# Nanobody designs against an ATP-cone domain-containing protein

The target was an ATP-cone domain-containing protein from an Oscillospiraceae bacterium.

Target sequence: MRIIKRSGQNEKFSLNKLRLSVTYASDRSGKPLNKGDLDVVVSEIMQIIGNRDSIKSVHIKMITAGVLYVLGFREISKQYSDFKV

Starting nanobody, numbered sequentially along the chain: QVQLVESGGGSVQAGGSLRLSCAASGQTLSRYAIGWFRQAPGKEREGVAALRWSDGRTYYADSVKGRFTVSLDNAKNTVYLQMNSLKPEDTALYYCAALAVLDWESDHQGFALYWGQGTQVTVSA

Predicted complex (target, then binder):
Amino acid sequence: MRIIKRSGQNEKFSLNKLRLSVTYASDRSGKPLNKGDLDVVVSEIMQIIGNRDSIKSVHIKMITAGVLYVLGFREISKQYSDFKV
Amino acid sequence: QVQLVESGGGSVQAGGSLRLSCAASGQTLSRYAIGWFRQAPGKEREGVAALRWSDGRTYYADSVKGRFTVSLDNAKNTVYLQMNSLKPEDTALYYCAALAVLDWESDHQGFALYWGQGTQVTVSA
């Protein structure tokens, strides 16, 4: 799967990069996710993305923030939404 | 994970009424809003109405205000769209979606995370 950046550039999707971006926001929140919660968050994001050839980076950001929010991690969702790429 | 199944679509003459149902199942349903969207042939999908599960707050597109009503039956985990005074331009495939509500007051509408399969509404002149 390819990520389409706001610049128009393409990048390969990396599950590790997704996990690190969530971890970064989580650490800044003051109440970090444990591994189990991180796994659930990432799994839900991947299910929503599903099978597609490409996705815009802004869309991944919105999905990630949305999943964090609905699973009850509101401060982490806010930190993630404020994160600039 | 949330699953959504729409029902209640059909054909009706202009001026008629229909009620659509969105049966939801899954965990933490109360953390979502349920939005109704529609897509007519050759047009972009558009938001029609939404209901926030936790407090029942509603939103309506200008094109349907006063004609459509969204409601929730918590016992059945079902959101309804009551459509009255139907017009031919209301003809579309109607979808419900589970929306994340990040910040209502900073102009953000919910983000649709899960979608139903859609139900067809046809309004003849």

All structures and binding outcomes here came from computational prediction, and none was measured.

## Y32D and F111G

The read on Y32D with F111G was a probable loss in predicted affinity against the starting nanobody, the first reference. In CDR1, Tyr32 had rested on the target's Val70, while Phe111 in CDR3 had covered its His59, Met62 and Ile63. The design yielded no reliable pose. Both edits removed an aromatic ring from a largely nonpolar surface, so either could have been responsible.

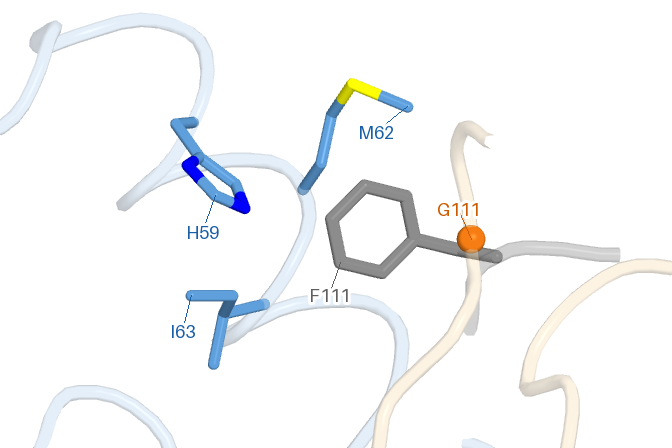
F111G overlaid on the earlier pose, with the old side chain in gray, the new residue in orange and the target's His59, Met62 and Ile63 in blue. In every panel, a dashed line is a polar contact in that particular model; the text follows the consensus of the predictions, so the two can differ.

## H108Y and Q109E

The H108Y and Q109E design was predicted to engage the target less strongly than the reference did. Neither CDR3 residue had made a stable contact with the target, yet the edited binder could not be placed with confidence. The contacts did not explain the loss.

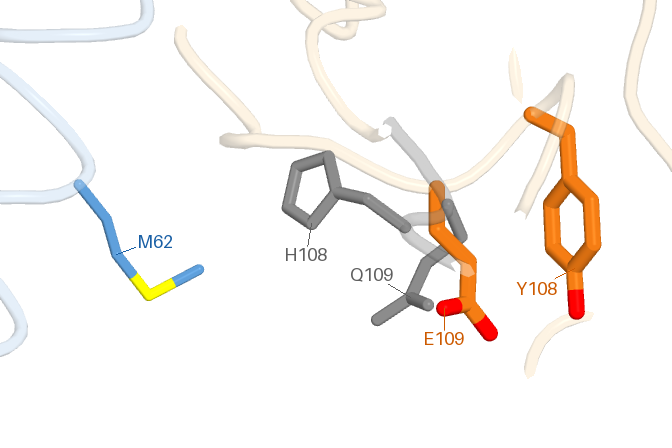
H108Y and Q109E overlaid on the earlier pose, with the target's Met62.

## R31H

R31H was predicted to bind far more strongly than the reference, and it became the new reference. Arg31 in CDR1 had only packed against the target's Val70, near the end of a helix. His31 kept that packing and added a hydrogen bond to the Val70 backbone. Helix ends often expose free carbonyls, and a shorter, less flexible side chain may have reached one more readily.

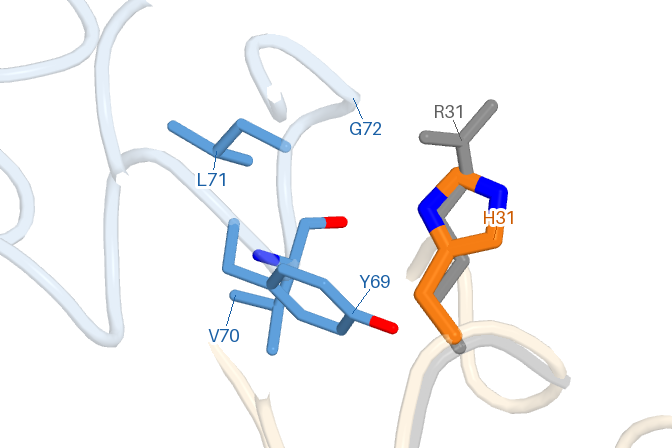
R31H with the target's Tyr69, Val70, Leu71 and Gly72.

## G110L

With G110L, the modelled complex seemed more loosely bound than the reference. Gly110 in CDR3 had no lasting target contact, and Leu110 only grazed the target's Ile48, Arg52, His59 and Ile63. The binder shifted: Thr28 gained a hydrogen bond to the target's Val70 backbone, and His31 packed on its Tyr69 and bonded to that backbone. Meanwhile, framework Gln1 lost its hydrogen bonds to the target's Glu44 and Gln47, and Leu102 left Tyr69. The losses apparently outweighed the gains.

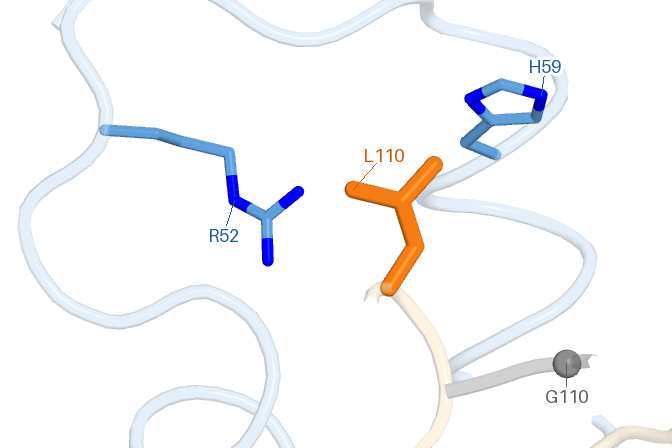
G110L with the target's Arg52 and His59, the old binder overlaid on the new pose.

## H31R and F111Y

Introduced together, H31R and F111Y were a setback for predicted binding. The restored Arg31 still packed on the target's Val70 and hydrogen-bonded to the backbones of Val70 and Leu71. Tyr111 kept the target's Met62 but lost His59 and Ile63, perhaps because its hydroxyl fitted poorly there. Since arginine had already done worse than histidine, the loss could not be pinned on F111Y.

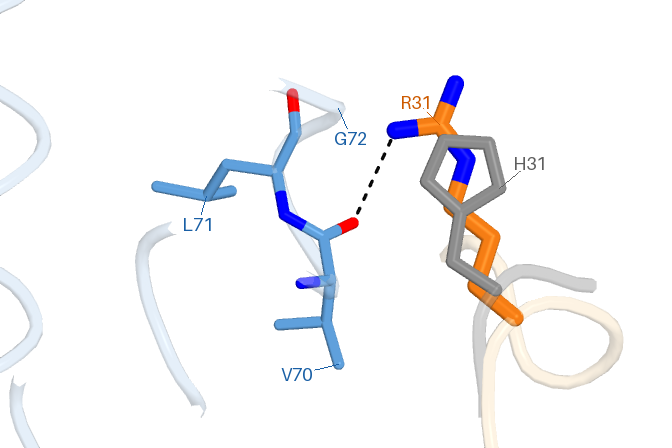
H31R with the target's Val70, Leu71 and Gly72.

## A100G

With A100G in place, the binder was predicted to fall far short of the reference. Ala100 in CDR3 had sat against the target's Gly66, and the glycine design had no dependable pose. A glycine leaves a shallow hollow on a helix face, and the alanine methyl probably filled it. Removing the methyl may also have loosened the loop.

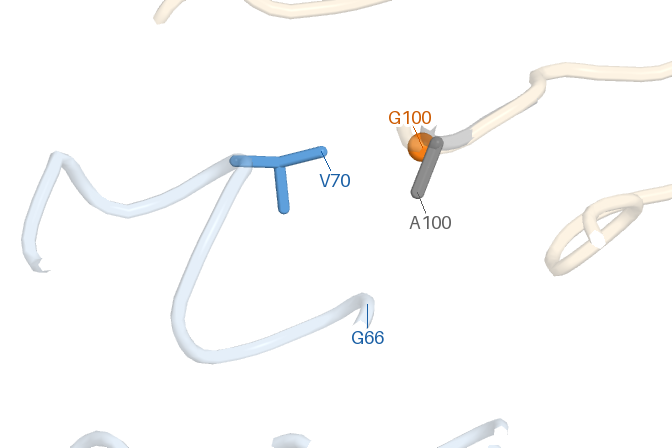
A100G overlaid on the earlier pose, with the target's Gly66 and Val70.

## L113G

L113G read as a large loss in predicted affinity. Leu113 in CDR3 had nestled among the target's Ile48, Gly66, Val67 and Val70, a hydrophobic patch spanning two helices. Glycine offered no side chain to bury there, which likely explained why no convincing pose emerged.

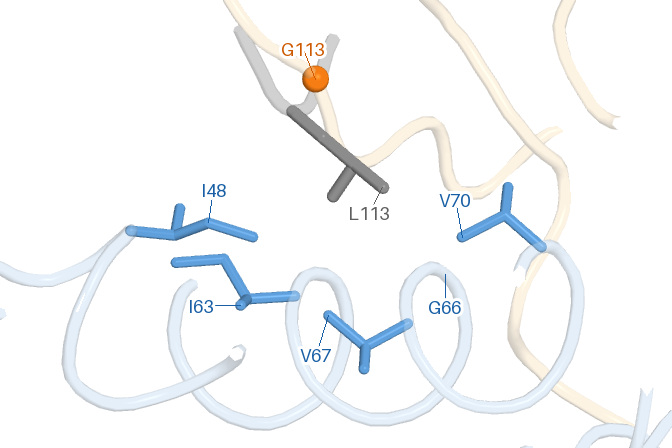
L113G overlaid on the earlier pose, with the target's Ile48, Ile63, Gly66, Val67 and Val70.

## A100V

The A100V design was computed to engage the target far less strongly than the reference did. No trustworthy pose replaced the one in which Ala100 met the target's Gly66. Together with A100G, this suggested a close fit, with room for a methyl but not for valine's branched side chain.

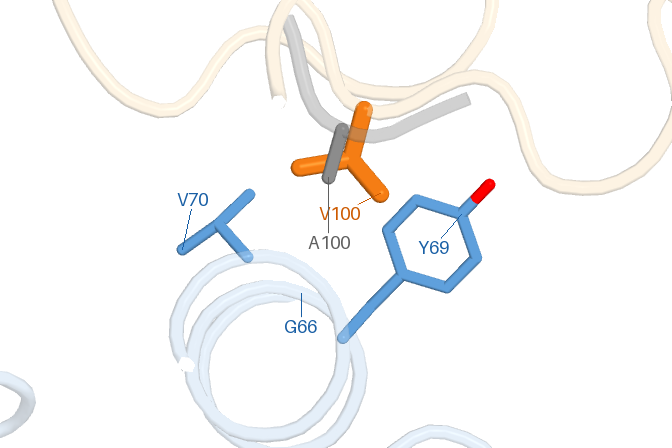
A100V with the target's Gly66, Tyr69 and Val70.

## H31W

Set against the reference, H31W was far weaker in predicted binding. His31 had both packed and hydrogen-bonded at the target's Val70, whereas the tryptophan design had no well-defined pose. Tryptophan can also donate a hydrogen bond, but its double ring was probably too bulky to do so at this helix end.

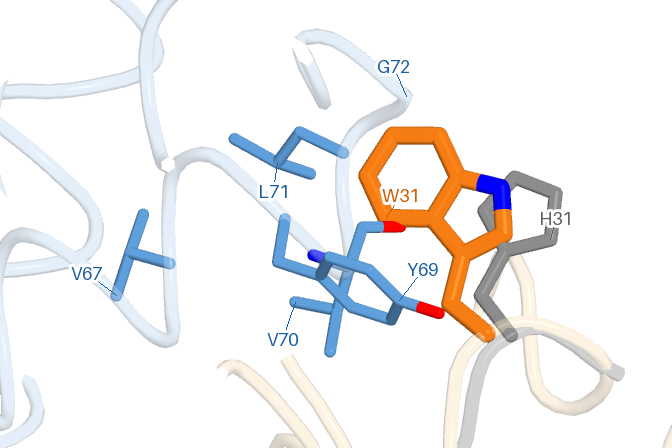
H31W overlaid on the earlier pose, with the target's Val67, Tyr69, Val70, Leu71 and Gly72.

## H31N and L102F

With H31N and L102F, the modelled complex seemed more tightly bound, and this design became the reference. Asn31 preserved histidine's packing and backbone hydrogen bond at the target's Val70. In CDR3, Leu102 had touched the target's Tyr69, and Phe102 extended the contact to Ala65 and Gly66. A flat ring could suit that stretch of small residues, though neither edit was tested alone.

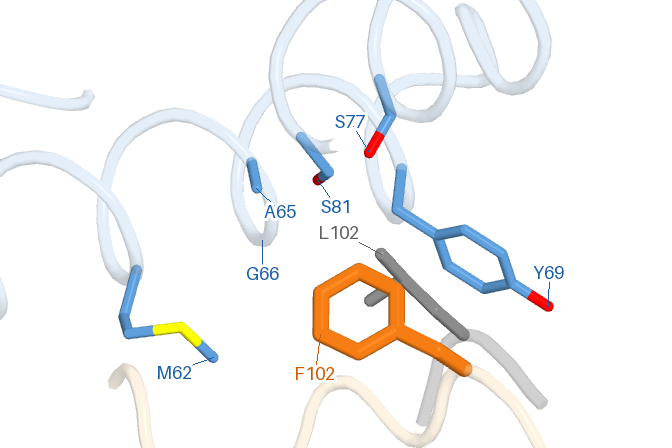
L102F with the target's Met62, Ala65, Gly66, Tyr69, Ser77 and Ser81.

## L113S

Introduced into this binder, L113S was a severe setback for predicted binding. Leu113 had still been lodged against the target's Ile48, Gly66, Val67 and Val70, and with serine the pose became uncertain. A small polar side chain presumably covered this hydrophobic patch little better than glycine had.

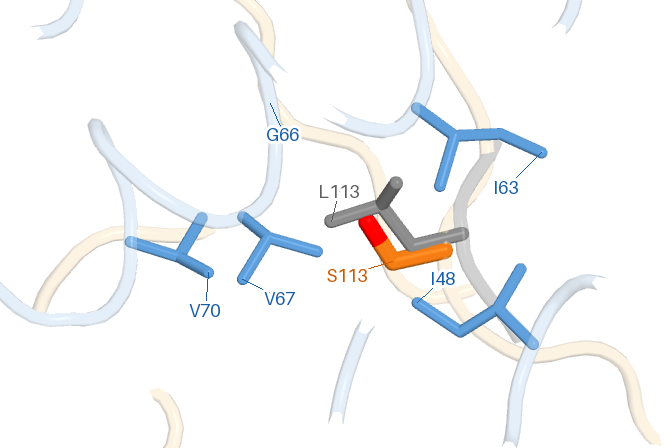
L113S overlaid on the earlier pose, with the target's Ile48, Ile63, Gly66, Val67 and Val70.

## H108P and G110L

With H108P and G110L in place, the binder was predicted to outbind the reference, which it replaced. Pro108, like the histidine, had no persistent target contact, and Leu110 again only brushed the target's Ile48, Arg52, His59 and Ile63. As the binder shifted, Asn31 moved its backbone-directed hydrogen bond from the target's Val70 to Tyr69 and packed on Tyr69, while Val101 reached the target's Met62. Gln1 lost its bond to the target's Glu44, and Phe102 left Ala65.

G110L alone had lowered predicted binding earlier. Proline may have stiffened CDR3 into a shape that suited the leucine, but positions 31 and 102 had also changed in the meantime.

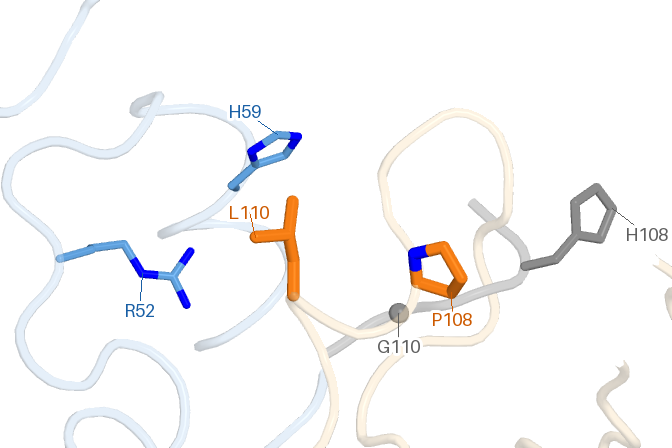
G110L and H108P with the target's Arg52 and His59, the old binder overlaid on the new pose.

## N31K and L99F

The read on N31K with L99F was a large drop in predicted affinity. Asn31 had hydrogen-bonded to the target's Tyr69 backbone and Arg74. Lys31 kept only the packing on Tyr69 and Val70, and its positive charge may have been unwelcome near Arg74. In CDR3, Phe99 lost leucine's faint touch on the target's Val70.

Elsewhere, the binder's Asp103 and Ser106 came away from the target's Met62 and His59. Val101 gained packing on the target's Ile63, and the Leu110 backbone bonded to its Arg52, evidently without compensating.

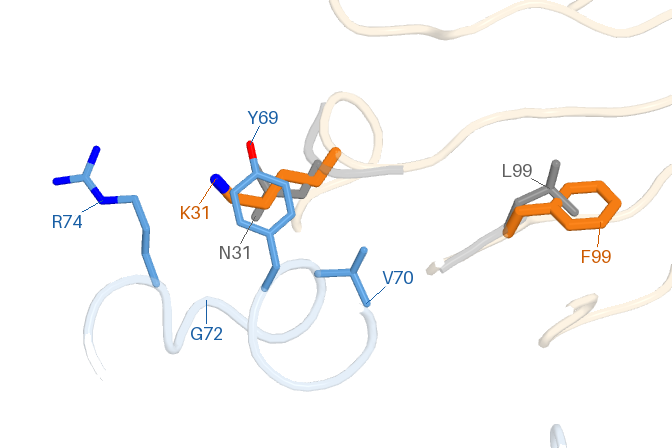
N31K and L99F with the target's Tyr69, Val70, Gly72 and Arg74.

## Y32F and V101A

The Y32F and V101A design was predicted to hold the target far less strongly than the reference did. Phe32 still met the target's Val70 and Ala101 its Met62, so the direct contacts explained little. However, Thr28 and Asn31 lost their hydrogen bonds to the target's Val70 and Tyr69 backbones, and Leu113 stopped packing on its Gln47, although the Leu110 backbone gained a bond to Arg52. The missing hydroxyl or the smaller CDR3 side chain may have altered how the loops sat.

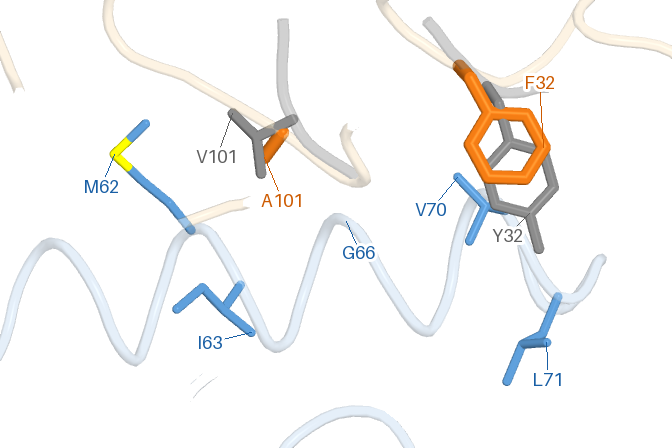
V101A and Y32F with the target's Met62, Ile63, Gly66, Val70 and Leu71.

## L113Y

Compared with the reference, L113Y was far weaker in modelled binding. In the shifted pose, Leu113 had packed on the target's Glu44, Gln47 and Ile48, with its own backbone hydrogen-bonded to Gln47. The tyrosine design lacked a credible pose, suggesting that the ring or its hydroxyl did not fit.

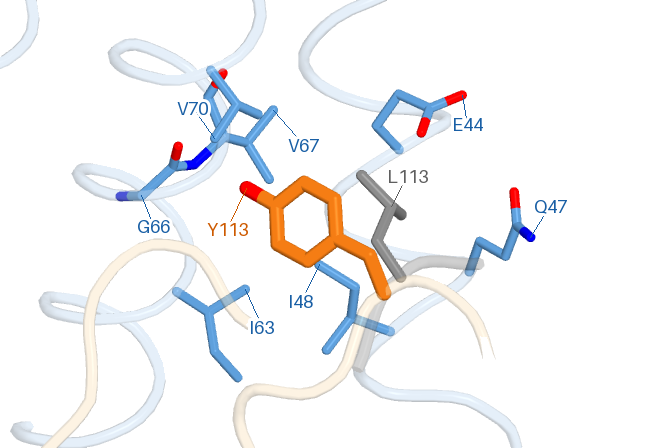
L113Y with the target's Glu44, Gln47, Ile48, Ile63, Gly66, Val67 and Val70.

## L113F

With L113F, the predicted complex seemed far more loosely bound than the reference. Again, no reliable pose took the place of leucine's fit against the target's Glu44, Gln47 and Ile48. Phenylalanine has no hydroxyl, so the rigid ring itself was the likelier problem in both aromatic designs.

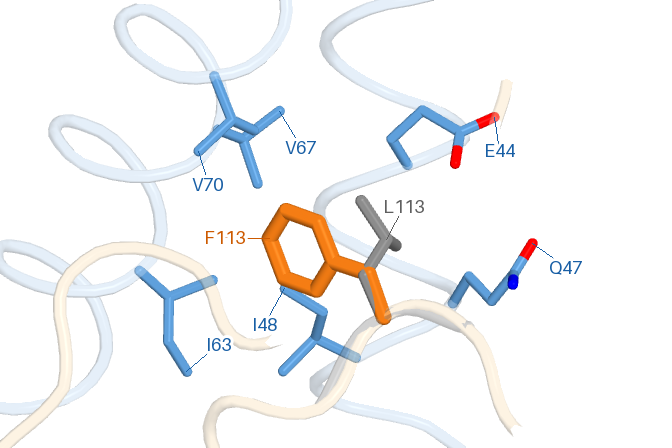
L113F overlaid on the earlier pose, with the target's Glu44, Gln47, Ile48, Ile63, Val67 and Val70.

## S106D and L113V

Introduced together, S106D and L113V set predicted binding back. In CDR3, Asp106 kept serine's hydrogen bond to the target's His59 and added packing there. Val113 retained the target's Glu44 and Ile48 and the backbone bond to Gln47, but no longer packed on Gln47. Asn31 switched its bond from the target's Tyr69 backbone to Val70, and the Leu110 backbone bonded to Arg52. Valine's shorter reach was a plausible cause, though S106D could have contributed.

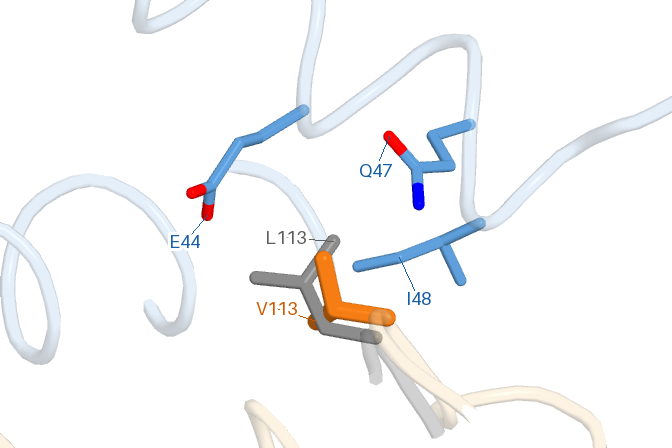
L113V with the target's Glu44, Gln47 and Ile48.

## A100P and S106M

With A100P and S106M in place, the binder was expected to underperform the reference by a wide margin. Pro100 added the target's Ile48 to alanine's contacts with Gly66, Val67 and Val70. Met106 packed on the target's His59 and Met62 but gave up the His59 hydrogen bond.

The binder's Asp103 and Tyr114 lost packing on the target's Met62 and Glu44, and Asn31 again traded the Tyr69 backbone for Val70. Val101 reached the target's Gly66, and the Leu110 backbone bonded to Arg52. The added packing seemingly could not replace the lost contacts.

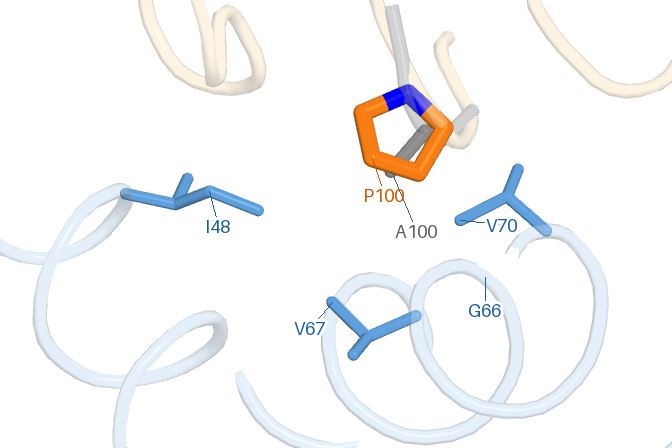
A100P with the target's Ile48, Gly66, Val67 and Val70.

## T28I and A100P

T28I with A100P read as a probable loss in predicted affinity. Thr28 in CDR1 had hydrogen-bonded to the target's Val70 backbone, while Ile28, lacking a hydroxyl, only skimmed Val70. Pro100 gained the target's Ile48 but lost Val67. Leu110 packed and bonded at the target's Arg52, while Ser106 lost its bond to His59 and Asp103 and Tyr114 again lost packing on Met62 and Glu44. Those recurring losses hinted that proline distorted CDR3, though it was never tested alone.

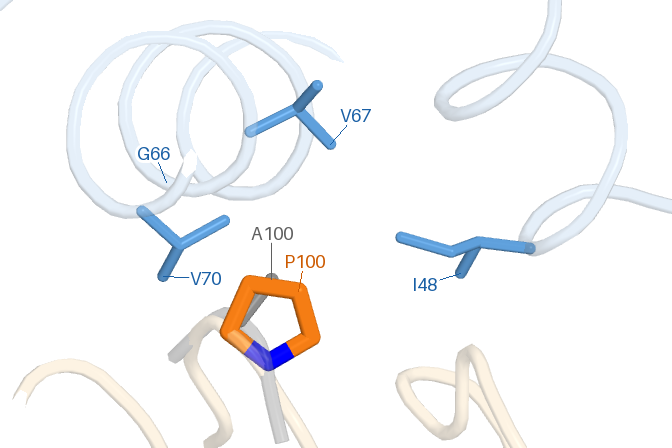
A100P with the target's Ile48, Gly66, Val67 and Val70.

## The final design

The best design was the one made by H108P and G110L. It differed from the start by R31N, L102F, H108P and G110L, had a confidently modelled interface, and was predicted to bind far more strongly.

Final sequence: QVQLVESGGGSVQAGGSLRLSCAASGQTLSNYAIGWFRQAPGKEREGVAALRWSDGRTYYADSVKGRFTVSLDNAKNTVYLQMNSLKPEDTALYYCAALAVFDWESDPQLFALYWGQGTQVTVSA

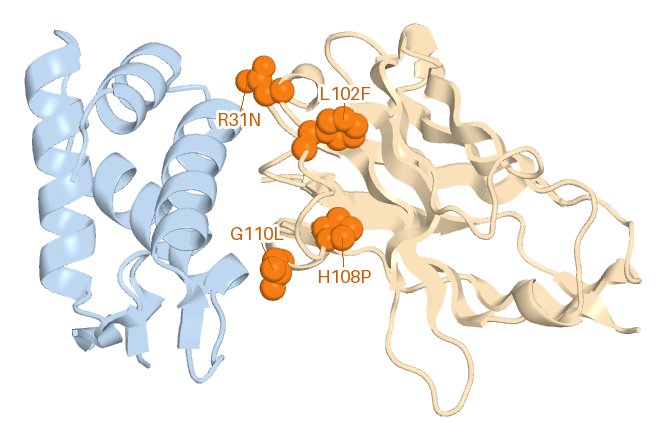
The whole final complex, with the target in pale blue, the binder in pale orange and the side chains that differ from the start as orange spheres.

## What the target wanted from a binder

The predictions favored closely fitted nonpolar side chains on the target's helices. The clearest cases were the binder's Ala100, against the target's Gly66, Val67 and Val70, and Leu113, against its Glu44, Gln47 and Ile48. Glycine and valine at 100, and glycine, serine or an aromatic ring at 113, each cost heavily. Designs with Pro100 or Val113 also lost ground, although they carried second edits.

Near the target's Tyr69, Val70 and Arg74, the predictions favored a compact polar residue at binder position 31, histidine or asparagine, able to hydrogen-bond to the backbone. Designs with arginine, lysine or tryptophan there fared worse. The binder's Thr28 supplied a neighboring hydrogen bond, and Tyr32 packed on Val70.

The binder's Phe111 covered the target's His59, Met62 and Ile63, with Val101 and Asp103 also on Met62, while Ser106 and Tyr114 hydrogen-bonded to the target's His59 and Glu44. Support for keeping these came only from contacts and paired edits. Phe102, Pro108 and Leu110 were likewise favored only in combination, and Leu110 was unfavorable when introduced alone. Extra contacts were a poor guide when they came at the expense of the existing fit.